Side-chain changes in a nanobody against a Pseudomonas VOC family protein

The starting design is a nanobody that sits against a helix and neighbouring loops of its target, a VOC family protein from Pseudomonas. All structures and binding effects here are computed, not measured.

Target sequence: MIGYVMLGVDDLSKAREFYDPLLAKLGAIPGDWSSERSTFYVSQPGKPMFAITKPYDGEPASAGNGTMVALPCASPALVDDIYAWVLANGASDEGAPGERGGEGSGFYGCYFRDALGNKLCVFNYAA

Starting nanobody: QVQLQESGGGLVQPGGSLRLSCIASGRTSSITIMGWFRQVPGKERTFVSGINWSTGTIYYVNSVKGRFTISRDRAKNTVYLQMNSLKPEDTAVYYCAAFSAASRKSYWGQGTQVTVSS

Computed backbone of the complex, before any changes:
Amino acid sequence: MIGYVMLGVDDLSKAREFYDPLLAKLGAIPGDWSSERSTFYVSQPGKPMFAITKPYDGEPASAGNGTMVALPCASPALVDDIYAWVLANGASDEGAPGERGGEGSGFYGCYFRDALGNKLCVFNYAA
Amino acid sequence: QVQLQESGGGLVQPGGSLRLSCIASGRTSSITIMGWFRQVPGKERTFVSGINWSTGTIYYVNSVKGRFTISRDRAKNTVYLQMNSLKPEDTAVYYCAAFSAASRKSYWGQGTQVTVSS
Repeated sequence: MIGYVMLGVDDLSKAREFYDPLLAKLGAIPGDWSSERSTFYVSQPGKPMFAITKPYDGEPASAGNGTMVALPCASPALVDDIYAWVLANGASDEGAPGERGGEGSGFYGCYFRDALGNKLCVFNYAA
Repeated sequence: QVQLQESGGGLVQPGGSLRLSCIASGRTSSITIMGWFRQVPGKERTFVSGINWSTGTIYYVNSVKGRFTISRDRAKNTVYLQMNSLKPEDTAVYYCAAFSAASRKSYWGQGTQVTVSS
């Protein structure tokens, strides 16, 4: 259903210092839709893309209150490593790794905000 | 279950050093990462440093790089934080933390006070 999600950033090259390694840990690299204004991270053909962009109107970017992007992750152990990595690399903490949705839900995730305040979740789901 | 016990906090002058220790007990084979957070009264707990227990990968926040060193003794299930060149801004309660992918839980110690003042 989702084609891509786009988050605003003020300095694309500085934001890529955070997002390139993060998305690489999730199996995604910058793809053909990328430009001087935007980076689109691609995992597989036909899967949704994650993008960061300078705002189209040229104004400073801001985080959308109540917005969060959740990114799937290959294993619970990788969720733990990503949590430690993002906090060491400028993110602010919004929730340590843990099960969510009750015991046996299968959802294991962590939460953080990037330097602009955009909220993200990285999670593993055991079907 | 994992239980964590910190030690090594205290009062020290600016420029001084302290070494924190954290001993893990219980189901310690399930630990993915051990590390340190700190909390100033009235503020949220913040990450300081961590180490992946199996790979040895080390993480530091920028404000402590070059001054703090995390290390481990796998035989004793102990993580250490060597804190050098301490500043008044490092004054906080330091918490040991362990994250466990296998148990799907995070564990926290009781905290140890570090005070840096002249």

Numbering is sequential along each chain and follows no antibody scheme. The nanobody's first two binding loops, CDR1 and CDR2, meet the target helix around Asp80 and Asp81. Its framework residues Phe37 and Phe47 cover target Tyr83, Leu87 and Ala88, while CDR3 reaches from the helix to target Pro97 and Glu99. This design begins as the current lead, the one on which each candidate is built.

The first candidate has isoleucine in place of Tyr59 and phenylalanine in place of Ala101. Tyr59, in CDR2, hydrogen-bonds to target Asp81 and rests against Ala84 and Trp85. Ala101, in CDR3, touches target Pro76 and Ala77, and its backbone hydrogen-bonds to Asp80. The pair comes out far behind in the prediction, with no reliable placement on the target. A lost hydrogen bond or crowding by the new ring could be responsible.

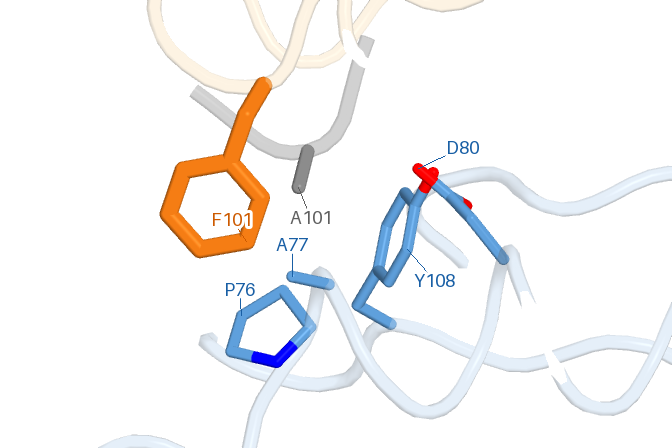
Phenylalanine (orange) in place of Ala101 (gray), overlaid on the earlier pose, with target Pro76, Ala77 and Asp80 in blue. These views use one predicted model apiece and draw its polar contacts as dashes; the text goes by what most predictions agree on, which may be fewer bonds.

Next comes tyrosine in place of Phe99, a CDR3 residue lying against target Asp80, Tyr83 and Pro97. This is predicted to be severely damaging, and the complex becomes uncertain. Only a hydroxyl is added, which suggests that the site lacks room for it or buries it without a partner.

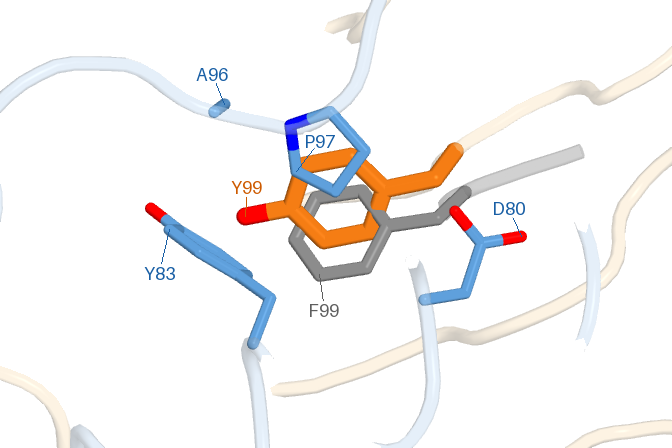
Tyrosine in place of Phe99, with target Asp80, Tyr83 and Pro97.

Further along CDR3, a candidate carries asparagine in place of Lys105 and tyrosine in place of Ser106. The lysine grazes target Pro97 and Tyr108, and the serine hydrogen-bonds to the backbone of Pro97. It is predicted to bind far worse, leaving no dependable contacts to inspect. Tyrosine may be too bulky here, though neither change is tested alone.

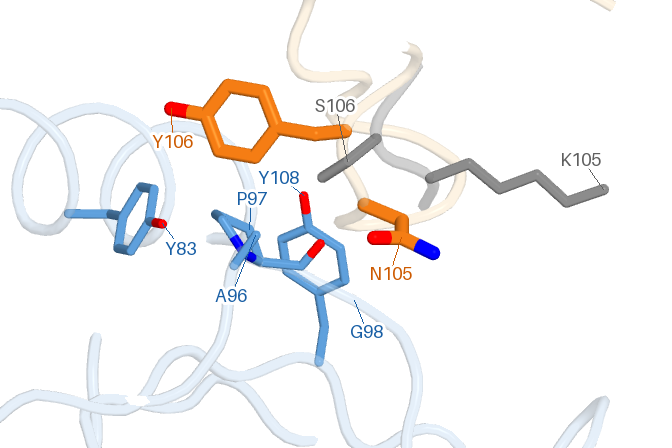
Asparagine and tyrosine in place of Lys105 and Ser106, overlaid near target Ala96, Pro97 and Tyr108.

In CDR2, aspartate in place of Asn52 accompanies leucine in place of Tyr59. Both original side chains hydrogen-bond to target Asp81. The prediction puts this candidate far behind, without a settled pose. Plausibly, the new aspartate repels the target's acid, while leucine cannot replace the tyrosine's bond.

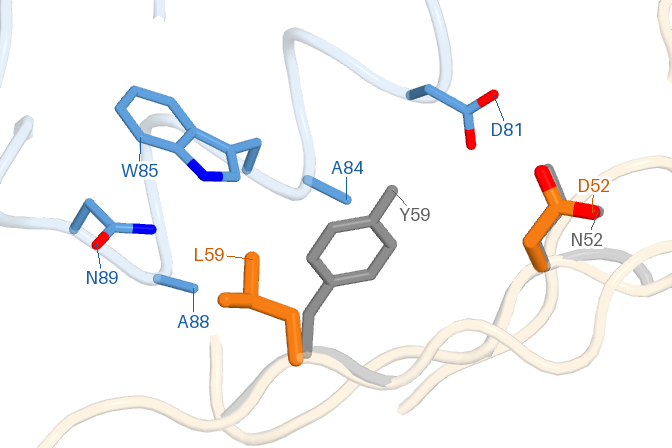
Aspartate and leucine in place of Asn52 and Tyr59, overlaid near target Asp81, Ala84 and Trp85.

Another candidate has glycine in place of Arg104. This CDR3 arginine forms a salt bridge with target Glu99, hydrogen-bonds to the backbone of target Gly106 and leans on Tyr108. The change is predicted to be highly damaging, and no trustworthy arrangement emerges. Glycine has no side chain to make those contacts, and it may also loosen the loop.

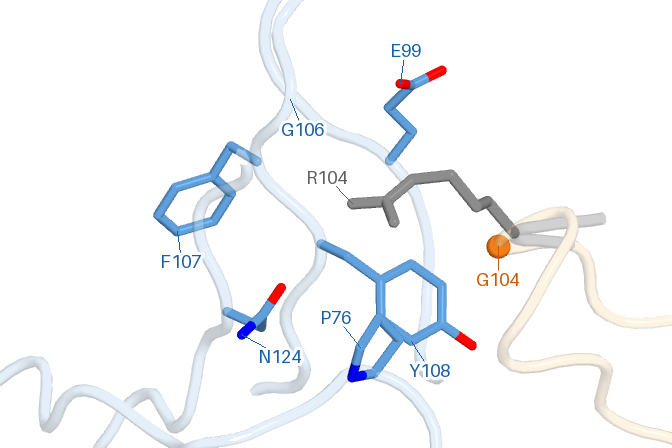
Glycine in place of Arg104, overlaid near target Glu99, Gly106 and Tyr108.

Isoleucine in place of Arg104 is then paired with tryptophan in place of Ser106, changing the partners of target Glu99 and Pro97. Predicted binding is far worse, and the placement is unclear. Isoleucine cannot form a salt bridge, and tryptophan may crowd the target loop.

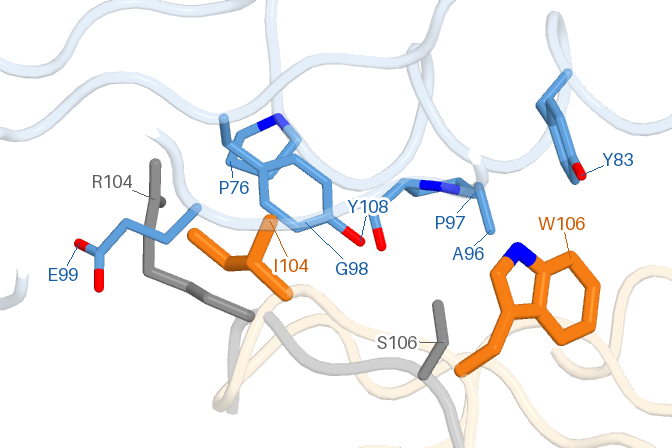
Isoleucine and tryptophan in place of Arg104 and Ser106, overlaid near target Pro97, Glu99 and Tyr108.

The following candidate has leucine in place of Ile58 and arginine in place of Lys105. Ile58, in CDR2, makes no lasting target contact, and Lys105 only brushes target Pro97 and Tyr108. It comes out ahead in the prediction and becomes the current lead, carrying both changes forward. Leucine still has no steady partner and arginine brushes the same residues, so the contacts do not explain the gain.

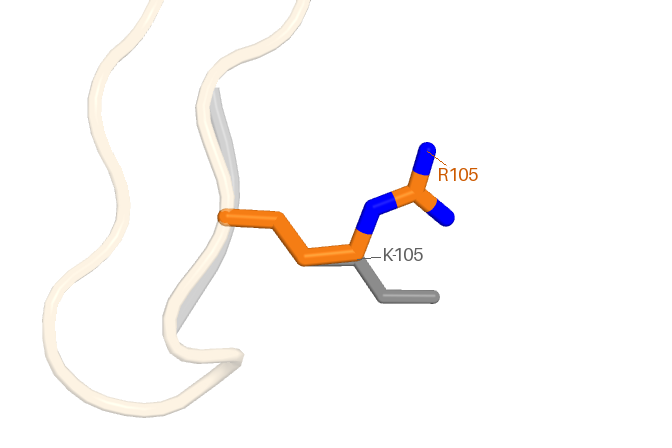
Arginine in place of Lys105, with no target residue close enough to draw.

Serine in place of Tyr59 now joins glycine in place of Arg105. The tyrosine spans target Asp81, Ala84 and Trp85, whereas the arginine sits at the fringe of the interface. Together the changes are predicted to be very damaging, and the nanobody cannot be placed reliably. Serine keeps a hydroxyl but probably lacks the ring's reach, and glycine may add unwanted flexibility.

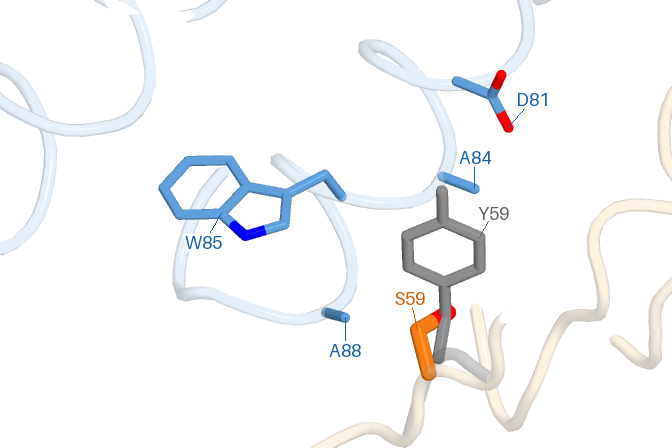
Serine in place of Tyr59, overlaid near target Asp81, Ala84 and Trp85.

Isoleucine in place of Arg104 returns, with asparagine in place of Ser106. The originals bond to target Glu99 and Pro97, respectively. This candidate falls far behind in the prediction, with its pose unresolved. Since asparagine is a much milder replacement than tryptophan, suspicion falls on the missing arginine.

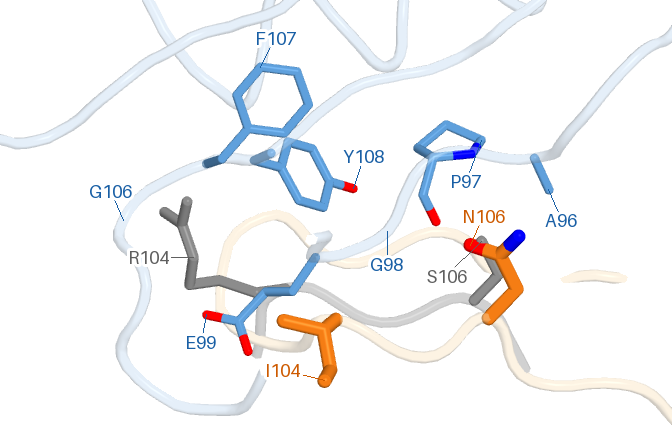
Isoleucine and asparagine in place of Arg104 and Ser106, overlaid near target Pro97, Glu99 and Tyr108.

Another pairing puts tyrosine in place of Phe99, beside target Tyr83, and isoleucine in place of Arg104, the partner of target Glu99. It is predicted to bind far worse and yields no dependable complex. Either change might suffice, given the earlier single changes at these positions.

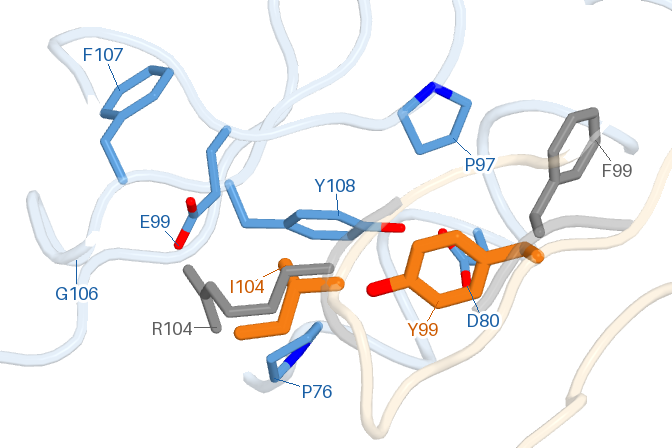
Tyrosine and isoleucine in place of Phe99 and Arg104, overlaid near target Asp80, Pro97 and Glu99.

Leucine in place of Phe99 revisits the contact with target Asp80, Tyr83 and Pro97. The change is predicted to be advantageous and enters the current lead. Leucine touches the same residues, although the nanobody's Ser106 loses its hydrogen bond to target Pro97. Set beside the tyrosine result, this suggests that a smaller nonpolar side chain fits the site more comfortably.

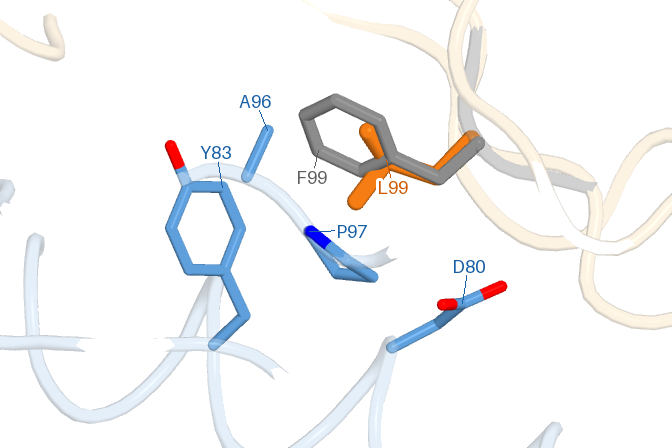
Leucine in place of Phe99, with target Asp80, Tyr83 and Pro97.

The next candidate has tryptophan in place of Tyr59, which bonds to target Asp81, and leucine in place of Ser106, which now just skims target Ala96 and Pro97. It comes out far behind in the prediction. Tryptophan lies against target Asp81, Ala84, Trp85 and Ala88 without the hydrogen bond, and leucine meets Ala96. The nanobody shifts, so its Thr32 no longer rests on target Ala77 and Asp80, nor its Ile33 on target Asp81. The larger side chains seem to gain local contact at the expense of CDR1.

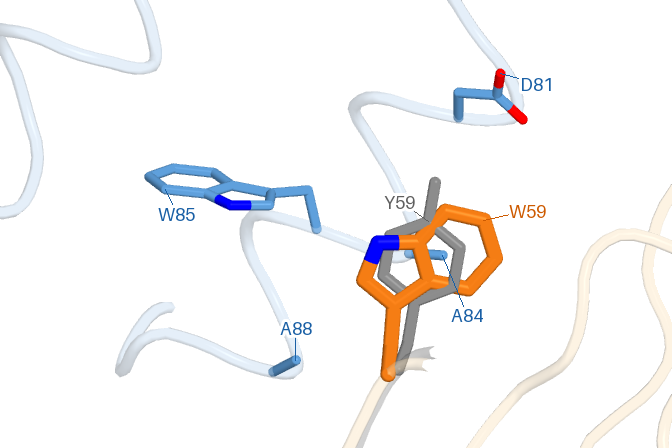
Tryptophan in place of Tyr59, with target Asp81, Ala84, Trp85 and Ala88.

Back in CDR3, serine in place of Ala101 comes with leucine in place of Ser103. The alanine contacts target Pro76, Ala77 and Asp80, while Ser103 has no steady target partner. This candidate is predicted to bind better, and both changes join the current lead. Ser101 keeps the backbone bond to target Asp80 and the contact with Pro76, but trades Ala77 for Tyr108. That trade may help, or Leu103, still without a lasting contact, may influence the loop's shape.

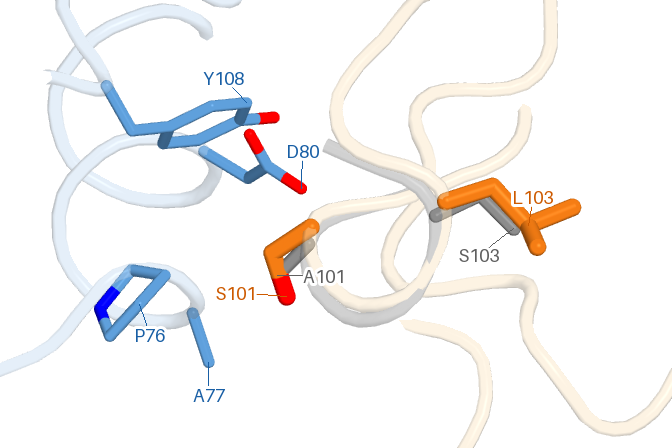
Serine and leucine in place of Ala101 and Ser103, with target Pro76, Ala77, Asp80 and Tyr108.

In CDR1, histidine in place of Ile33 alters a side chain resting against target Asp80 and Asp81. It is predicted to be tolerated, coming out about level, so the current lead stays. Histidine keeps both contacts and hydrogen-bonds to target Asp81. Meanwhile, the nanobody's Tyr59 loses its own bond to that acid and gains contact with target Ala88, and its Thr32 leaves target Ala77. The gains and losses appear to cancel.

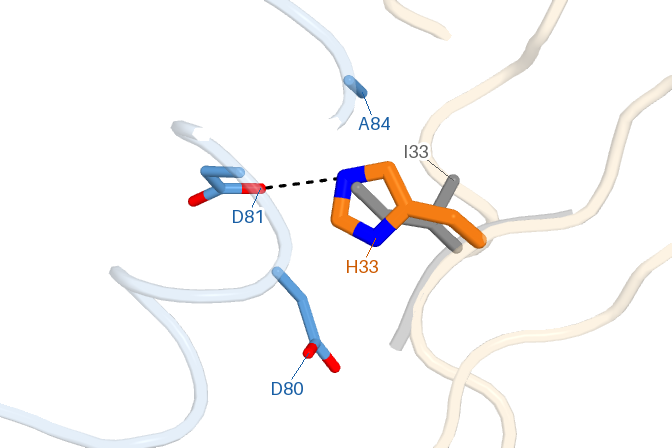
Histidine in place of Ile33, with target Asp80, Asp81 and Ala84.

Threonine in place of Ile33 is combined with lysine in place of Arg105. The isoleucine covers target Asp80 and Asp81, and the arginine grazes target Pro97, Gly98 and Tyr108. The prediction places this candidate behind the current lead. Threonine makes only glancing contact with target Asp80 and Ala84, lysine stays peripheral, and the nanobody's Tyr59 picks up target Ala88. Looser packing by threonine is a plausible cause, but the return to lysine may contribute.

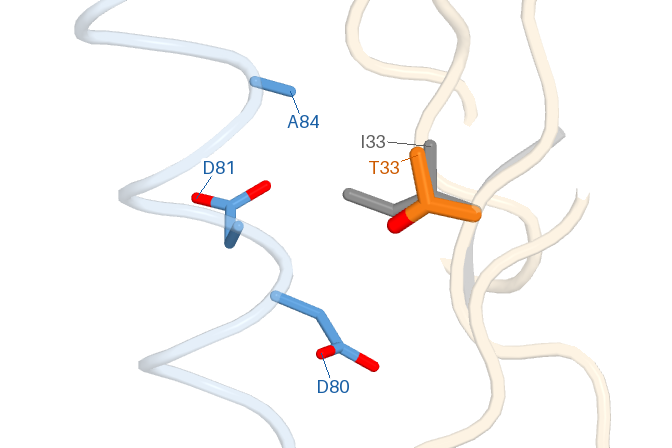
Threonine in place of Ile33, with target Asp80, Asp81 and Ala84.

The best design overall carries leucine in place of Ile58, Phe99 and Ser103, serine in place of Ala101, and arginine in place of Lys105. It is predicted to bind far better than the start, with a confidently modelled interface.

Final nanobody: QVQLQESGGGLVQPGGSLRLSCIASGRTSSITIMGWFRQVPGKERTFVSGINWSTGTLYYVNSVKGRFTISRDRAKNTVYLQMNSLKPEDTAVYYCAALSSALRRSYWGQGTQVTVSS

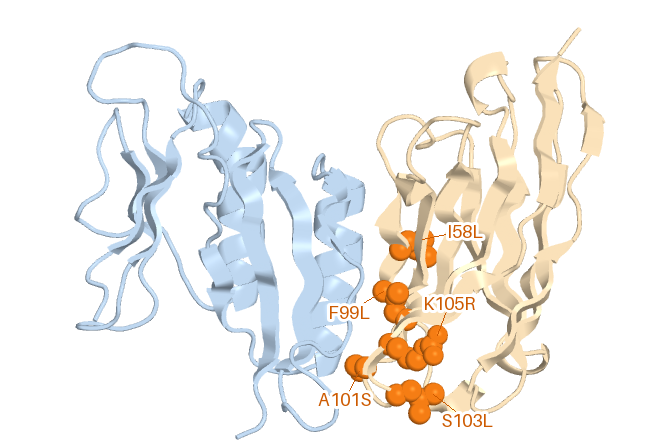
The final complex, with the target pale blue, the nanobody pale orange and changed side chains as orange spheres.

The predictions favor a binder that offers hydrogen bonds to the target's acidic helix: Thr32 and the backbone of Ser101 to target Asp80, and Asn52 and Tyr59 to target Asp81. They favor nonpolar cover from the binder's Phe37, Phe47 and Leu99 over target Tyr83, Leu87, Ala88 and Pro97, with isoleucine or histidine at binder position 33. They also favor keeping the binder's Arg104, which in the final design rests on target Tyr108 and holds target Glu99 through both a salt bridge and a backbone hydrogen bond.

On the binder, the predictions argue most directly against tyrosine at 99 and the loss of arginine at 104. On the weaker evidence of paired changes, they also discourage replacing Tyr59, or putting an acid at 52, threonine at 33, or bulky side chains at 101 and 106.